# Side-chain edits in a minibinder against NudC domain-containing protein 2

A helical phenylalanine, followed closely by two more in a loop, gave an aromatic character to the site studied on mouse NudC domain-containing protein 2. All structures and binding effects described here were predicted by computation, and none was measured in a laboratory.

Target sequence: SAPFEERSGVVPCGTPWGQWYQTLEEVFIEVQVPPGTRAQDIQCGLQSRHVALAVGGREILKGKLFDSTIADEGTWTLEDRKMVRIVLTKTKRDAANCWTSLLESEYAADPWVQDQMQRKLTLERFQKENPGFDFSGAEISGNYTKGGPDFSNLEK

Starting 66-residue binder: QIKFIFTFPTGEDSEKLIQQHLDEVKRELPGISDKDLNDARDFMEELVKQFLPDNGYVYITLLFPQ

The predicted pose of the binder on its target:
């Protein structure tokens, strides 16, 4: 399957180079690269609190992460010759640990996206804590910051 | 699968609403297991506690097997 296929369980935050999103335990960074890019063209440094990515000698992304990650578990891949996917493992996995930006000073989600991320992480936590019931289609919606219910999530 | 939408307005007794919602699930799905009902109860209790606003409402959507 294509690496850019939308997954219904994540809330992506768009960037000039692609997107990032998160789960309870991981952060995903997906960077579009020029056609013909080879793995040898990619320089990617993953440290506990820092990330750096250059493609063909050009810096795409560099900075201090929003929060700490487990450096040994960070990985990257070149998928379908058109995307670099970085996967970082969070050190803090409390119920409230939702990254509101990718880096301390850049790639922040707007308030609507931040709220949606928090809702999805809460559902993910509950689904993992209750494996005997299928919560894959569960949703939380409501009128606590925006007025009126949002029924768009009820379509199939 | 069958979809239920459970509404929890601010100012109403959420424990009574949860029981009313579960009673409706039993009526619509008489073969549902006690375990599935208890999991749904726990889900609704936790999410209402976490997301019910001071003014407004929360909707919780669950899918049940038929």
């Amino acid at each position: 399957s294509a690496p850019f296929e939308e997954r219904s369980g994540v809330v992506p935050c768009g960037t000039p180079w692609g997107q990032w999103y998160q789960t309870l335990e991981e952060v995903f960074i997906e960077v579009q690269v020029p056609p013909g890019t080879r793995a040898q063209d990619i320089q990617c440094g993953l440290q506990s609190r820092h990330v750096a990515l250059a493609v063909g000698g050009r810096e795409i992304l560099k900075g201090k992460l929003f929060d700490s990650t487990i450096a040994d578990e960070g990985t990257w891949t070149l998928e379908d010759r058109k995307m670099v996917r970085i996967v970082l493992t969070k050190t803090k996995r409390d119920a409230a640990n939702c990254w509101t930006s990718l880096l301390e000073s850049e790639y922040a989600a707007d308030p609507w996206v931040q709220d949606q991320m928090q809702r999805k992480l809460t559902l993910e936590r509950f689904q993992k804590e209750n494996p005997g019931f299928d919560f894959s289609g569960a949703e939380i919606s409501g009128n606590y910051t925006k007025g009126g219910p949002d029924f768009s999530n009820l379509e199939k | 699968q069958i979809k239920f939408i459970f509404t929890f307005p601010t100012g109403e007794d959420s424990e009574k609403l949860i029981q009313q919602h579960l009673d409706e699930v039993k009526r619509e799905l008489p073969g549902i297991s006690d375990k599935d009902l208890n999991d749904a109860r726990d889900f609704m209790e936790e999410l209402v506690k976490q997301f019910l606003p001071d003014n407004g409402y929360v909707y919780i959507t669950l899918l049940f097997p038929q």

Each round edited the parent, meaning the best design up to that point. All edits were in the binder.

## Round 1: p.Thr10Lys, p.Gly56Asn and p.Phe64Leu

The loop edits p.Thr10Lys and p.Gly56Asn, with p.Phe64Leu in the second strand, ranked as poorly as the start. Neither design could be placed reliably on the target, so no contacts could be compared.

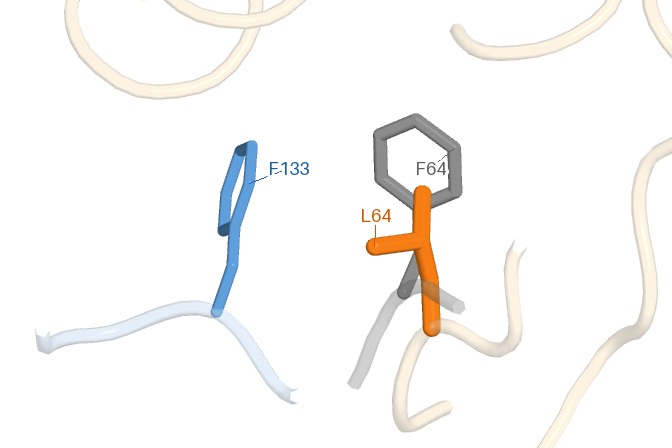
The p.Phe64Leu edit near target Phe133, with the old binder overlaid on the new pose, the old side chain gray, the new one orange and the target blue. Dashes in these pictures mark polar contacts in a single prediction; some don't hold up in repeat predictions, and the text doesn't count them.

## Round 2: p.Phe43Leu

In the second helix, p.Phe43Leu made no predicted difference. Exchanging the ring for a smaller hydrophobic group left the binding position undefined.

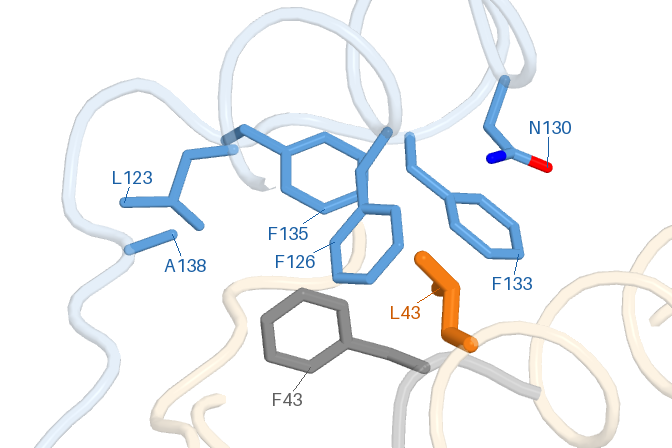
The p.Phe43Leu edit among target Leu123, Phe126, Phe133 and Phe135.

## Round 3: p.Tyr57Trp

With p.Tyr57Trp, the ranking stayed equally low. A larger aromatic side chain on the second strand produced no dependable interface.

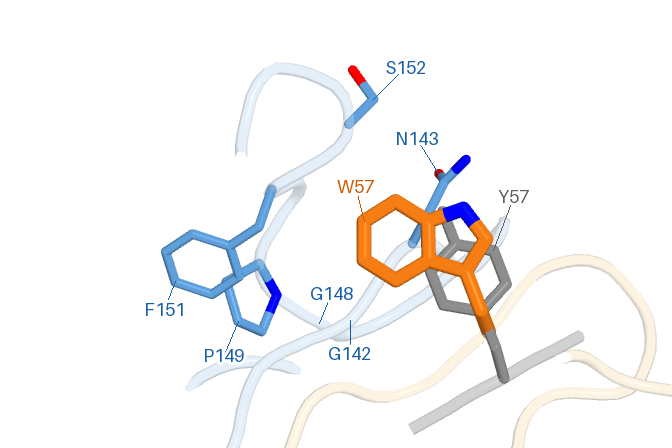
The p.Tyr57Trp edit beside target Gly142, Asn143 and Phe151.

## Round 4: p.Asp36Arg, p.Phe51Gln and p.Tyr57Ser

Combining helical p.Asp36Arg and p.Phe51Gln with the strand edit p.Tyr57Ser did not move the ranking. After a charge reversal and two aromatic-to-polar exchanges, the binder's placement remained uncertain.

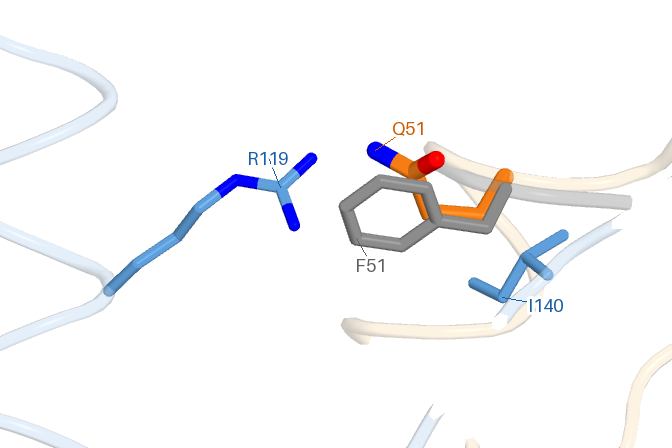
The p.Phe51Gln edit near target Arg119 and Ile140, with the old binder overlaid on the new pose.

## Round 5: p.Pro53Met

The loop edit p.Pro53Met ranked level with the start, which remained the parent. Methionine allows more backbone freedom than proline, but no credible complex emerged.

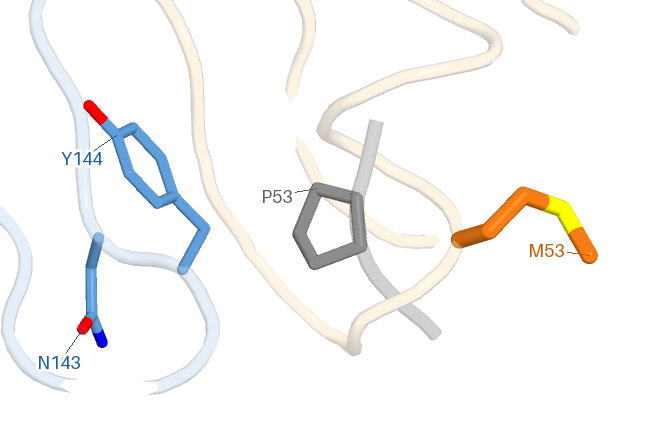
The p.Pro53Met edit beside target Asn143 and Tyr144.

## Round 6: p.Tyr59Asn

On the second strand, p.Tyr59Asn was predicted to be helpful and was carried forward. The binder now had a defined position, with Asn59 forming a backbone-to-backbone hydrogen bond to target Ser141, as paired strands do. That bond needs no particular side chain, so the gain may have come from removing a bulky ring that hindered the strands' approach.

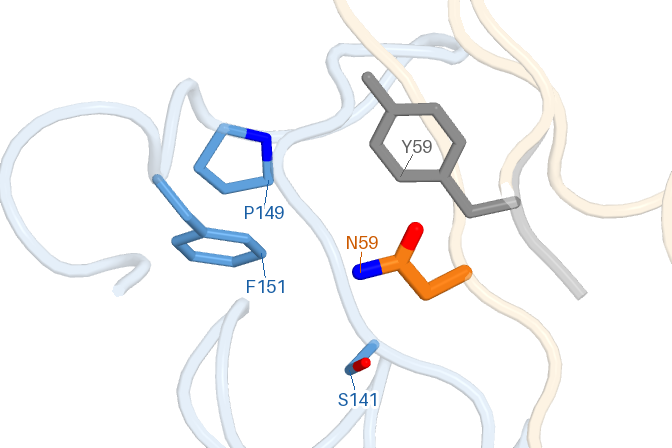
The p.Tyr59Asn edit with target Ser141, Pro149 and Phe151.

## Round 7: p.Phe43Leu

Repeated on the new parent, p.Phe43Leu was predicted to be harmless, but brought no advantage and was not kept. Leucine still lay against target Leu123, Phe126 and Phe135, though it no longer reached Ala138. This hydrophobic patch apparently did not require an aromatic partner.

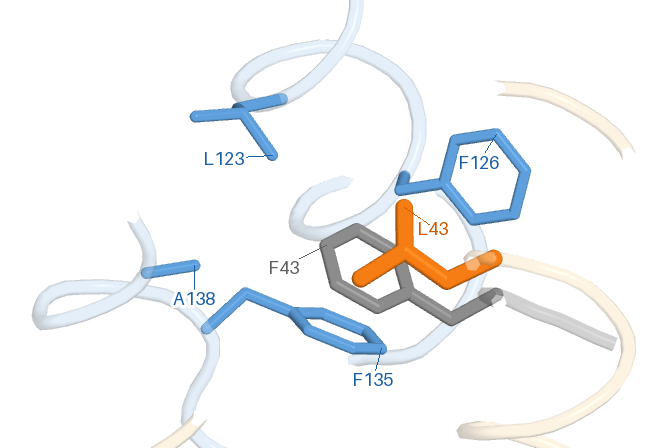
The p.Phe43Leu edit among target Leu123, Phe126, Phe135 and Ala138.

## Round 8: p.Glu46Leu

The predicted effect of p.Glu46Leu, in the second helix, was negative. Glutamate had formed a salt bridge with target Arg125 and rested against Phe126, whereas the leucine variant had no reliable placement. Leucine offers nonpolar surface but cannot pair with arginine's charge, which probably explained the decline.

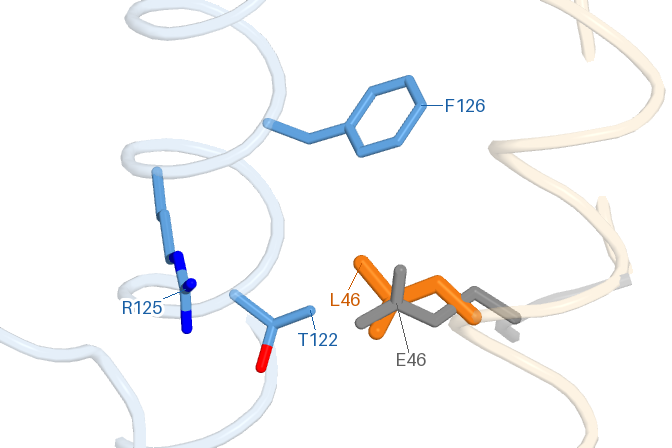
The p.Glu46Leu edit near target Thr122, Arg125 and Phe126.

## Round 9: p.Val58His

The strand variant p.Val58His ranked lower than the parent. Valine had only grazed target Ile140 and Ser141, yet with histidine the complex became uncertain. Such light contacts explained little, although a larger, polar ring may have fitted badly where the strands met.

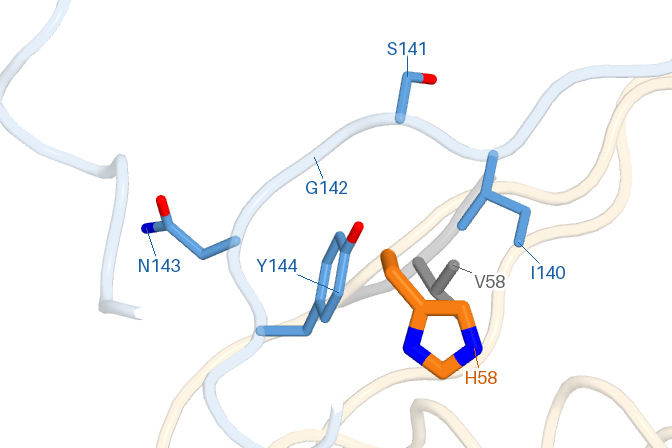
The p.Val58His edit alongside target Ile140 through Tyr144.

## Round 10: p.Leu47Val

The modelled interaction got stronger with p.Leu47Val in the second helix, and this variant became the parent. Leucine had touched target Thr122 and Ile140, while valine kept only Ile140. Binder Phe43 exchanged target Ala138 for Ile140, and binder Pro53 gained contact with target Asn143. The shorter side chain plausibly let its neighbours settle more closely against the target.

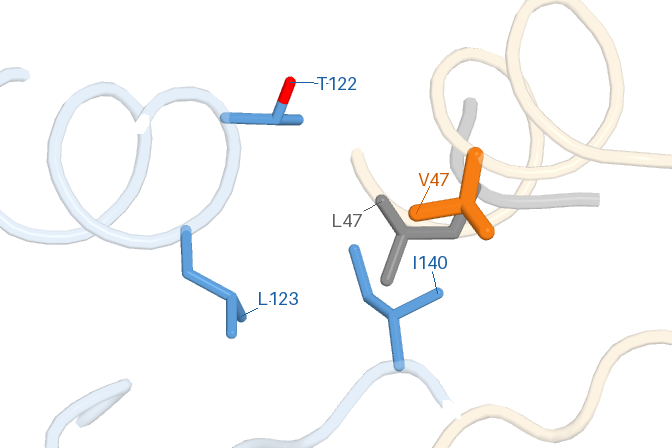
The p.Leu47Val edit with target Thr122, Leu123 and Ile140.

## Round 11: p.Asp39Ile, p.Phe43Leu and p.Phe64Leu

A variant carrying helical p.Asp39Ile and p.Phe43Leu, plus p.Phe64Leu on the strand, was predicted to bind more tightly, and all three edits were retained. Binder Ile39 kept aspartate's contacts with target Asn130 and Phe133 and added Phe135. Binder Leu43 held target Leu123 and Phe126 but gave up Phe135 and Ile140, while position 64 still met target Phe133. Replacing a charge with a hydrocarbon beside aromatic rings made chemical sense, but the gain could not be assigned to one edit.

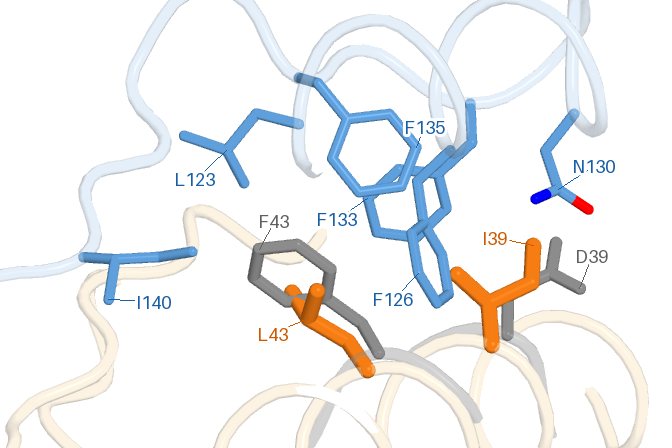
The p.Phe43Leu and p.Asp39Ile edits among target Leu123, Phe126, Phe133 and Phe135.

## Round 12: p.Asp42Arg, p.Leu43Phe and p.Asn59Ile

Together, p.Asp42Arg, p.Leu43Phe and p.Asn59Ile were predicted to be harmful. On the binder helix, Arg42 stayed against target Phe126 and formed a salt bridge with Glu129, but also approached the like-charged Arg125. Binder Phe43 regained target Phe135 and Ile140, and binder Ile59 kept the backbone bond while touching target Gly142. Repulsion or crowding may have outweighed these additions.

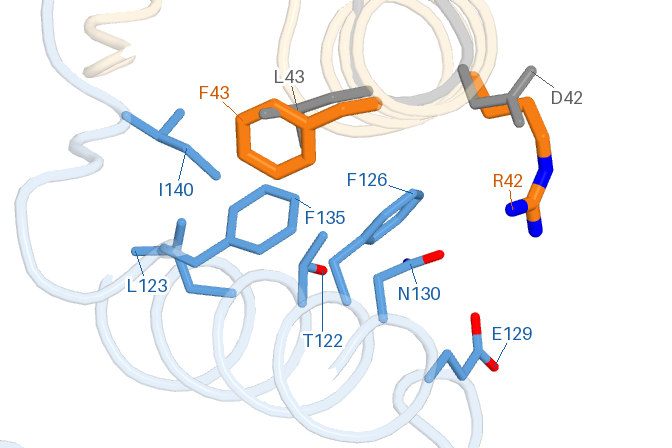
The p.Leu43Phe and p.Asp42Arg edits near target Phe126, Glu129, Phe135 and Ile140.

## Round 13: p.Pro53Gln, p.Gly56Trp and p.Ile60His

The design with p.Pro53Gln, p.Gly56Trp and p.Ile60His ranked far lower and lost its defined placement. In the parent's loop, Pro53 had leaned on target Asn143 and Gly56 had brushed it, while strand residue Ile60 had skimmed target Glu139. Proline and glycine often shape turns, so a distorted loop was one possible cause.

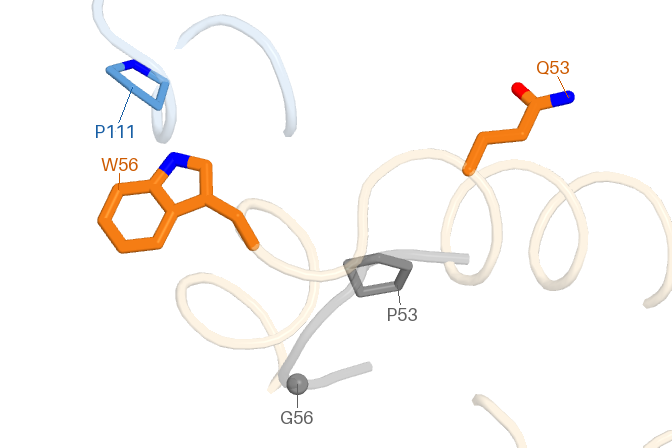
The p.Pro53Gln and p.Gly56Trp edits with target Pro111, the old binder being overlaid on the new pose.

## Round 14: p.Asp42Arg, p.Asp54Asn and p.Asn59Thr

The predicted effect of p.Asp42Arg, p.Asp54Asn and p.Asn59Thr was roughly neutral, and the parent stayed. Binder Arg42 again met both target Glu129 and Arg125, and loop position 54 remained peripheral. Binder Thr59 preserved the backbone bond to target Ser141. Arginine alone therefore seemed an insufficient explanation for round 12.

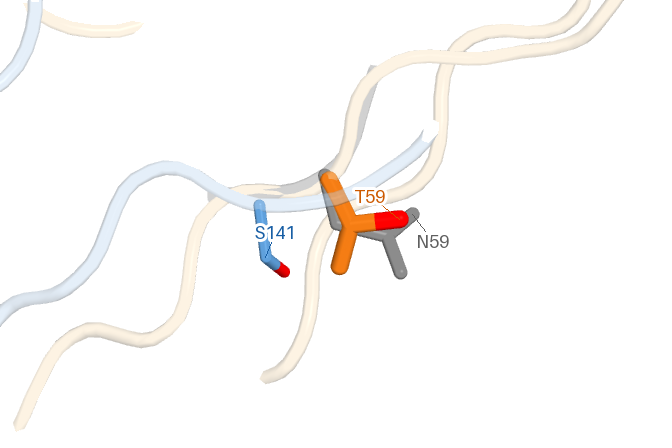
The p.Asn59Thr edit beside target Ser141.

## Round 15: p.Asp42Val, p.Gln50Leu and p.Phe51Arg

With p.Asp42Val, p.Gln50Leu and p.Phe51Arg, all in the second helix, the modelled interaction got much weaker. Binder Phe51 had nestled among target Gln118, Arg119, Thr122 and Ile140, but in a shifted pose the arginine bonded to target Thr145 and Asp150. Binder position 42 moved from target Phe126 to Asn130, Phe133 and Phe135, and the formerly marginal position 50 met target Phe126, Tyr144 and Gly148. Losing the phenyl ring may have unseated the helix, though its role was not isolated.

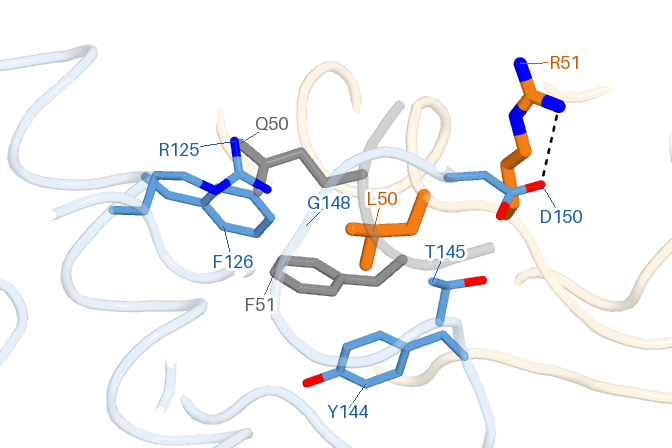
The p.Phe51Arg and p.Gln50Leu edits near target Phe126, Tyr144, Thr145 and Asp150, with the old binder overlaid on the new pose.

## Round 16: p.Phe51Asp, p.Asp54Leu and p.Ile60Asn

The combination of p.Phe51Asp, p.Asp54Leu and p.Ile60Asn had a strongly negative predicted effect, leaving no trustworthy complex. Of the replaced binder residues, only Phe51 had been well packed, as Asp54 had lightly touched target Thr145 and Lys146, and Ile60 target Glu139. A short, charged aspartate was probably a poor substitute for the ring, though the other edits could have contributed.

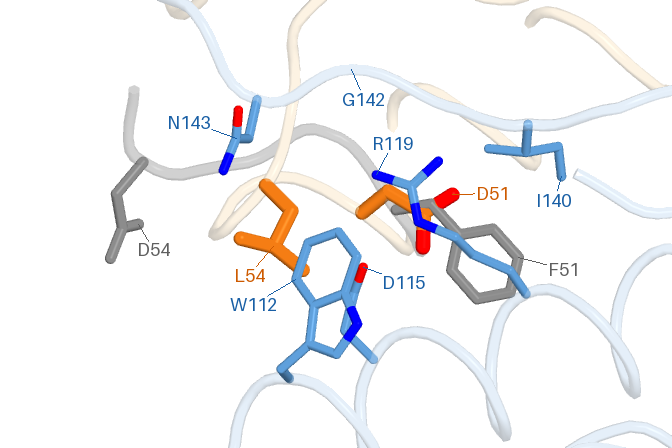
The p.Phe51Asp and p.Asp54Leu edits near target Arg119, Ile140 and Asn143, with the old binder overlaid on the new pose.

## Round 17: p.Glu46Ser, p.Asn59Ser and p.Leu62Ser

The variant bearing p.Glu46Ser, p.Asn59Ser and p.Leu62Ser was predicted to bind far more weakly. At binder position 46, a hydrogen bond replaced the salt bridge to target Arg125, while Ser59 kept the binder's backbone bond. Strand position 62 left target Phe133 and Phe135 for Gly137. The new polar contacts apparently could not replace charge pairing and hydrophobic burial.

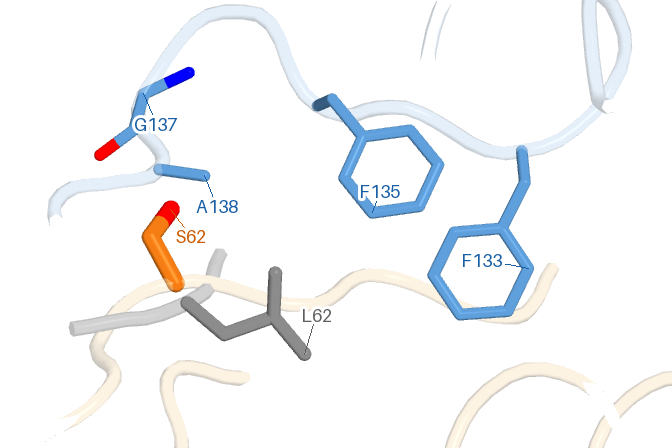
The p.Leu62Ser edit among target Phe133, Phe135, Gly137 and Ala138.

## Round 18: p.Glu15Lys, p.Asn55Gln and p.Asn59Ala

Jointly, p.Glu15Lys, p.Asn55Gln and p.Asn59Ala ranked about level with the parent and were not adopted. Position 15, in the binder's first helix, had no persistent target contact with either charge, and loop position 55 stayed at the fringe. Even alanine at 59 maintained the bond to target Ser141, suggesting that asparagine's amide was dispensable.

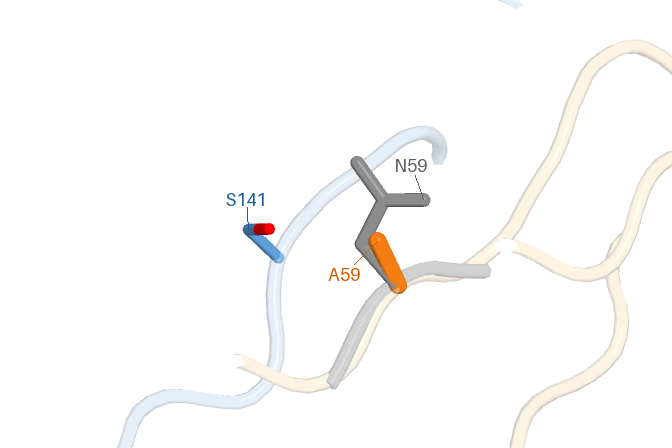
The p.Asn59Ala edit beside target Ser141.

## Round 19: p.Phe51Leu

On its own, p.Phe51Leu was predicted to be slightly harmful. Leucine retained target Gln118, Arg119 and Ile140, but lost Thr122 and picked up Thr145. It appeared to fill the space a little less well than the broader ring.

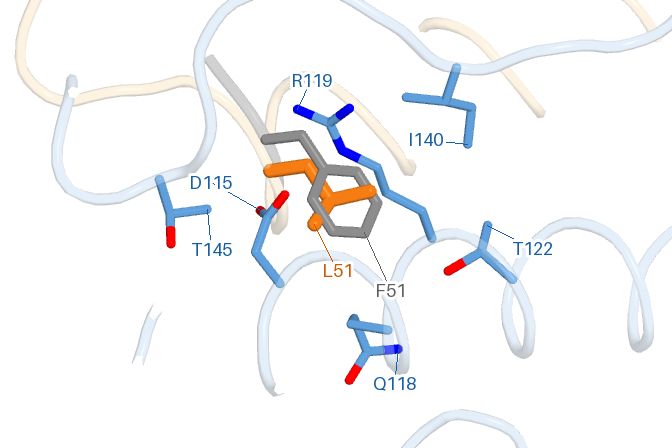
The p.Phe51Leu edit among target Gln118, Arg119, Thr122 and Ile140.

## The final design and what the target wants

The round 11 design was the best overall and ranked far above the start, with a confidently predicted interface. It carried p.Asp39Ile, p.Phe43Leu, p.Leu47Val, p.Tyr59Asn and p.Phe64Leu.

Final sequence: QIKFIFTFPTGEDSEKLIQQHLDEVKRELPGISDKDLNIARDLMEEVVKQFLPDNGYVNITLLLPQ

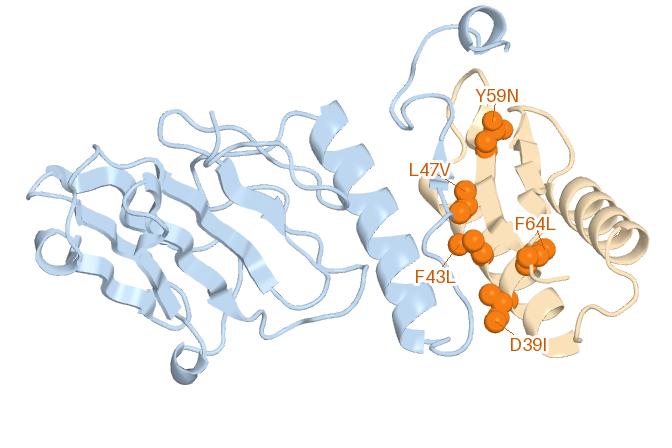
The final complex, with the target pale blue, the binder pale orange and side chains that differ from the start as orange spheres.

The predictions favored a helix and a strand acting together. On the binder helix, they preferred phenylalanine at 51 against target Arg119, Thr122 and Ile140, compact valine at 47, and glutamate at 46 opposite target Arg125. Either leucine or phenylalanine served at 43. Hydrophobic binder residues at 39, 62 and 64 covered the target loop bearing Phe133 and Phe135, although these positions were only edited in combinations.

Along the strand, binder positions 57, 59 and 61 paired through their backbones with target Asn143, Ser141 and Glu139, respectively. Modest side chains such as asparagine, threonine or alanine suited 59. The predictions disfavored tyrosine there, histidine at 58 and loss of the charge at 46. Less certainly, since the evidence came from combined edits, they also argued against charged residues at 51, serine at 62 and replacing the loop's proline and glycine.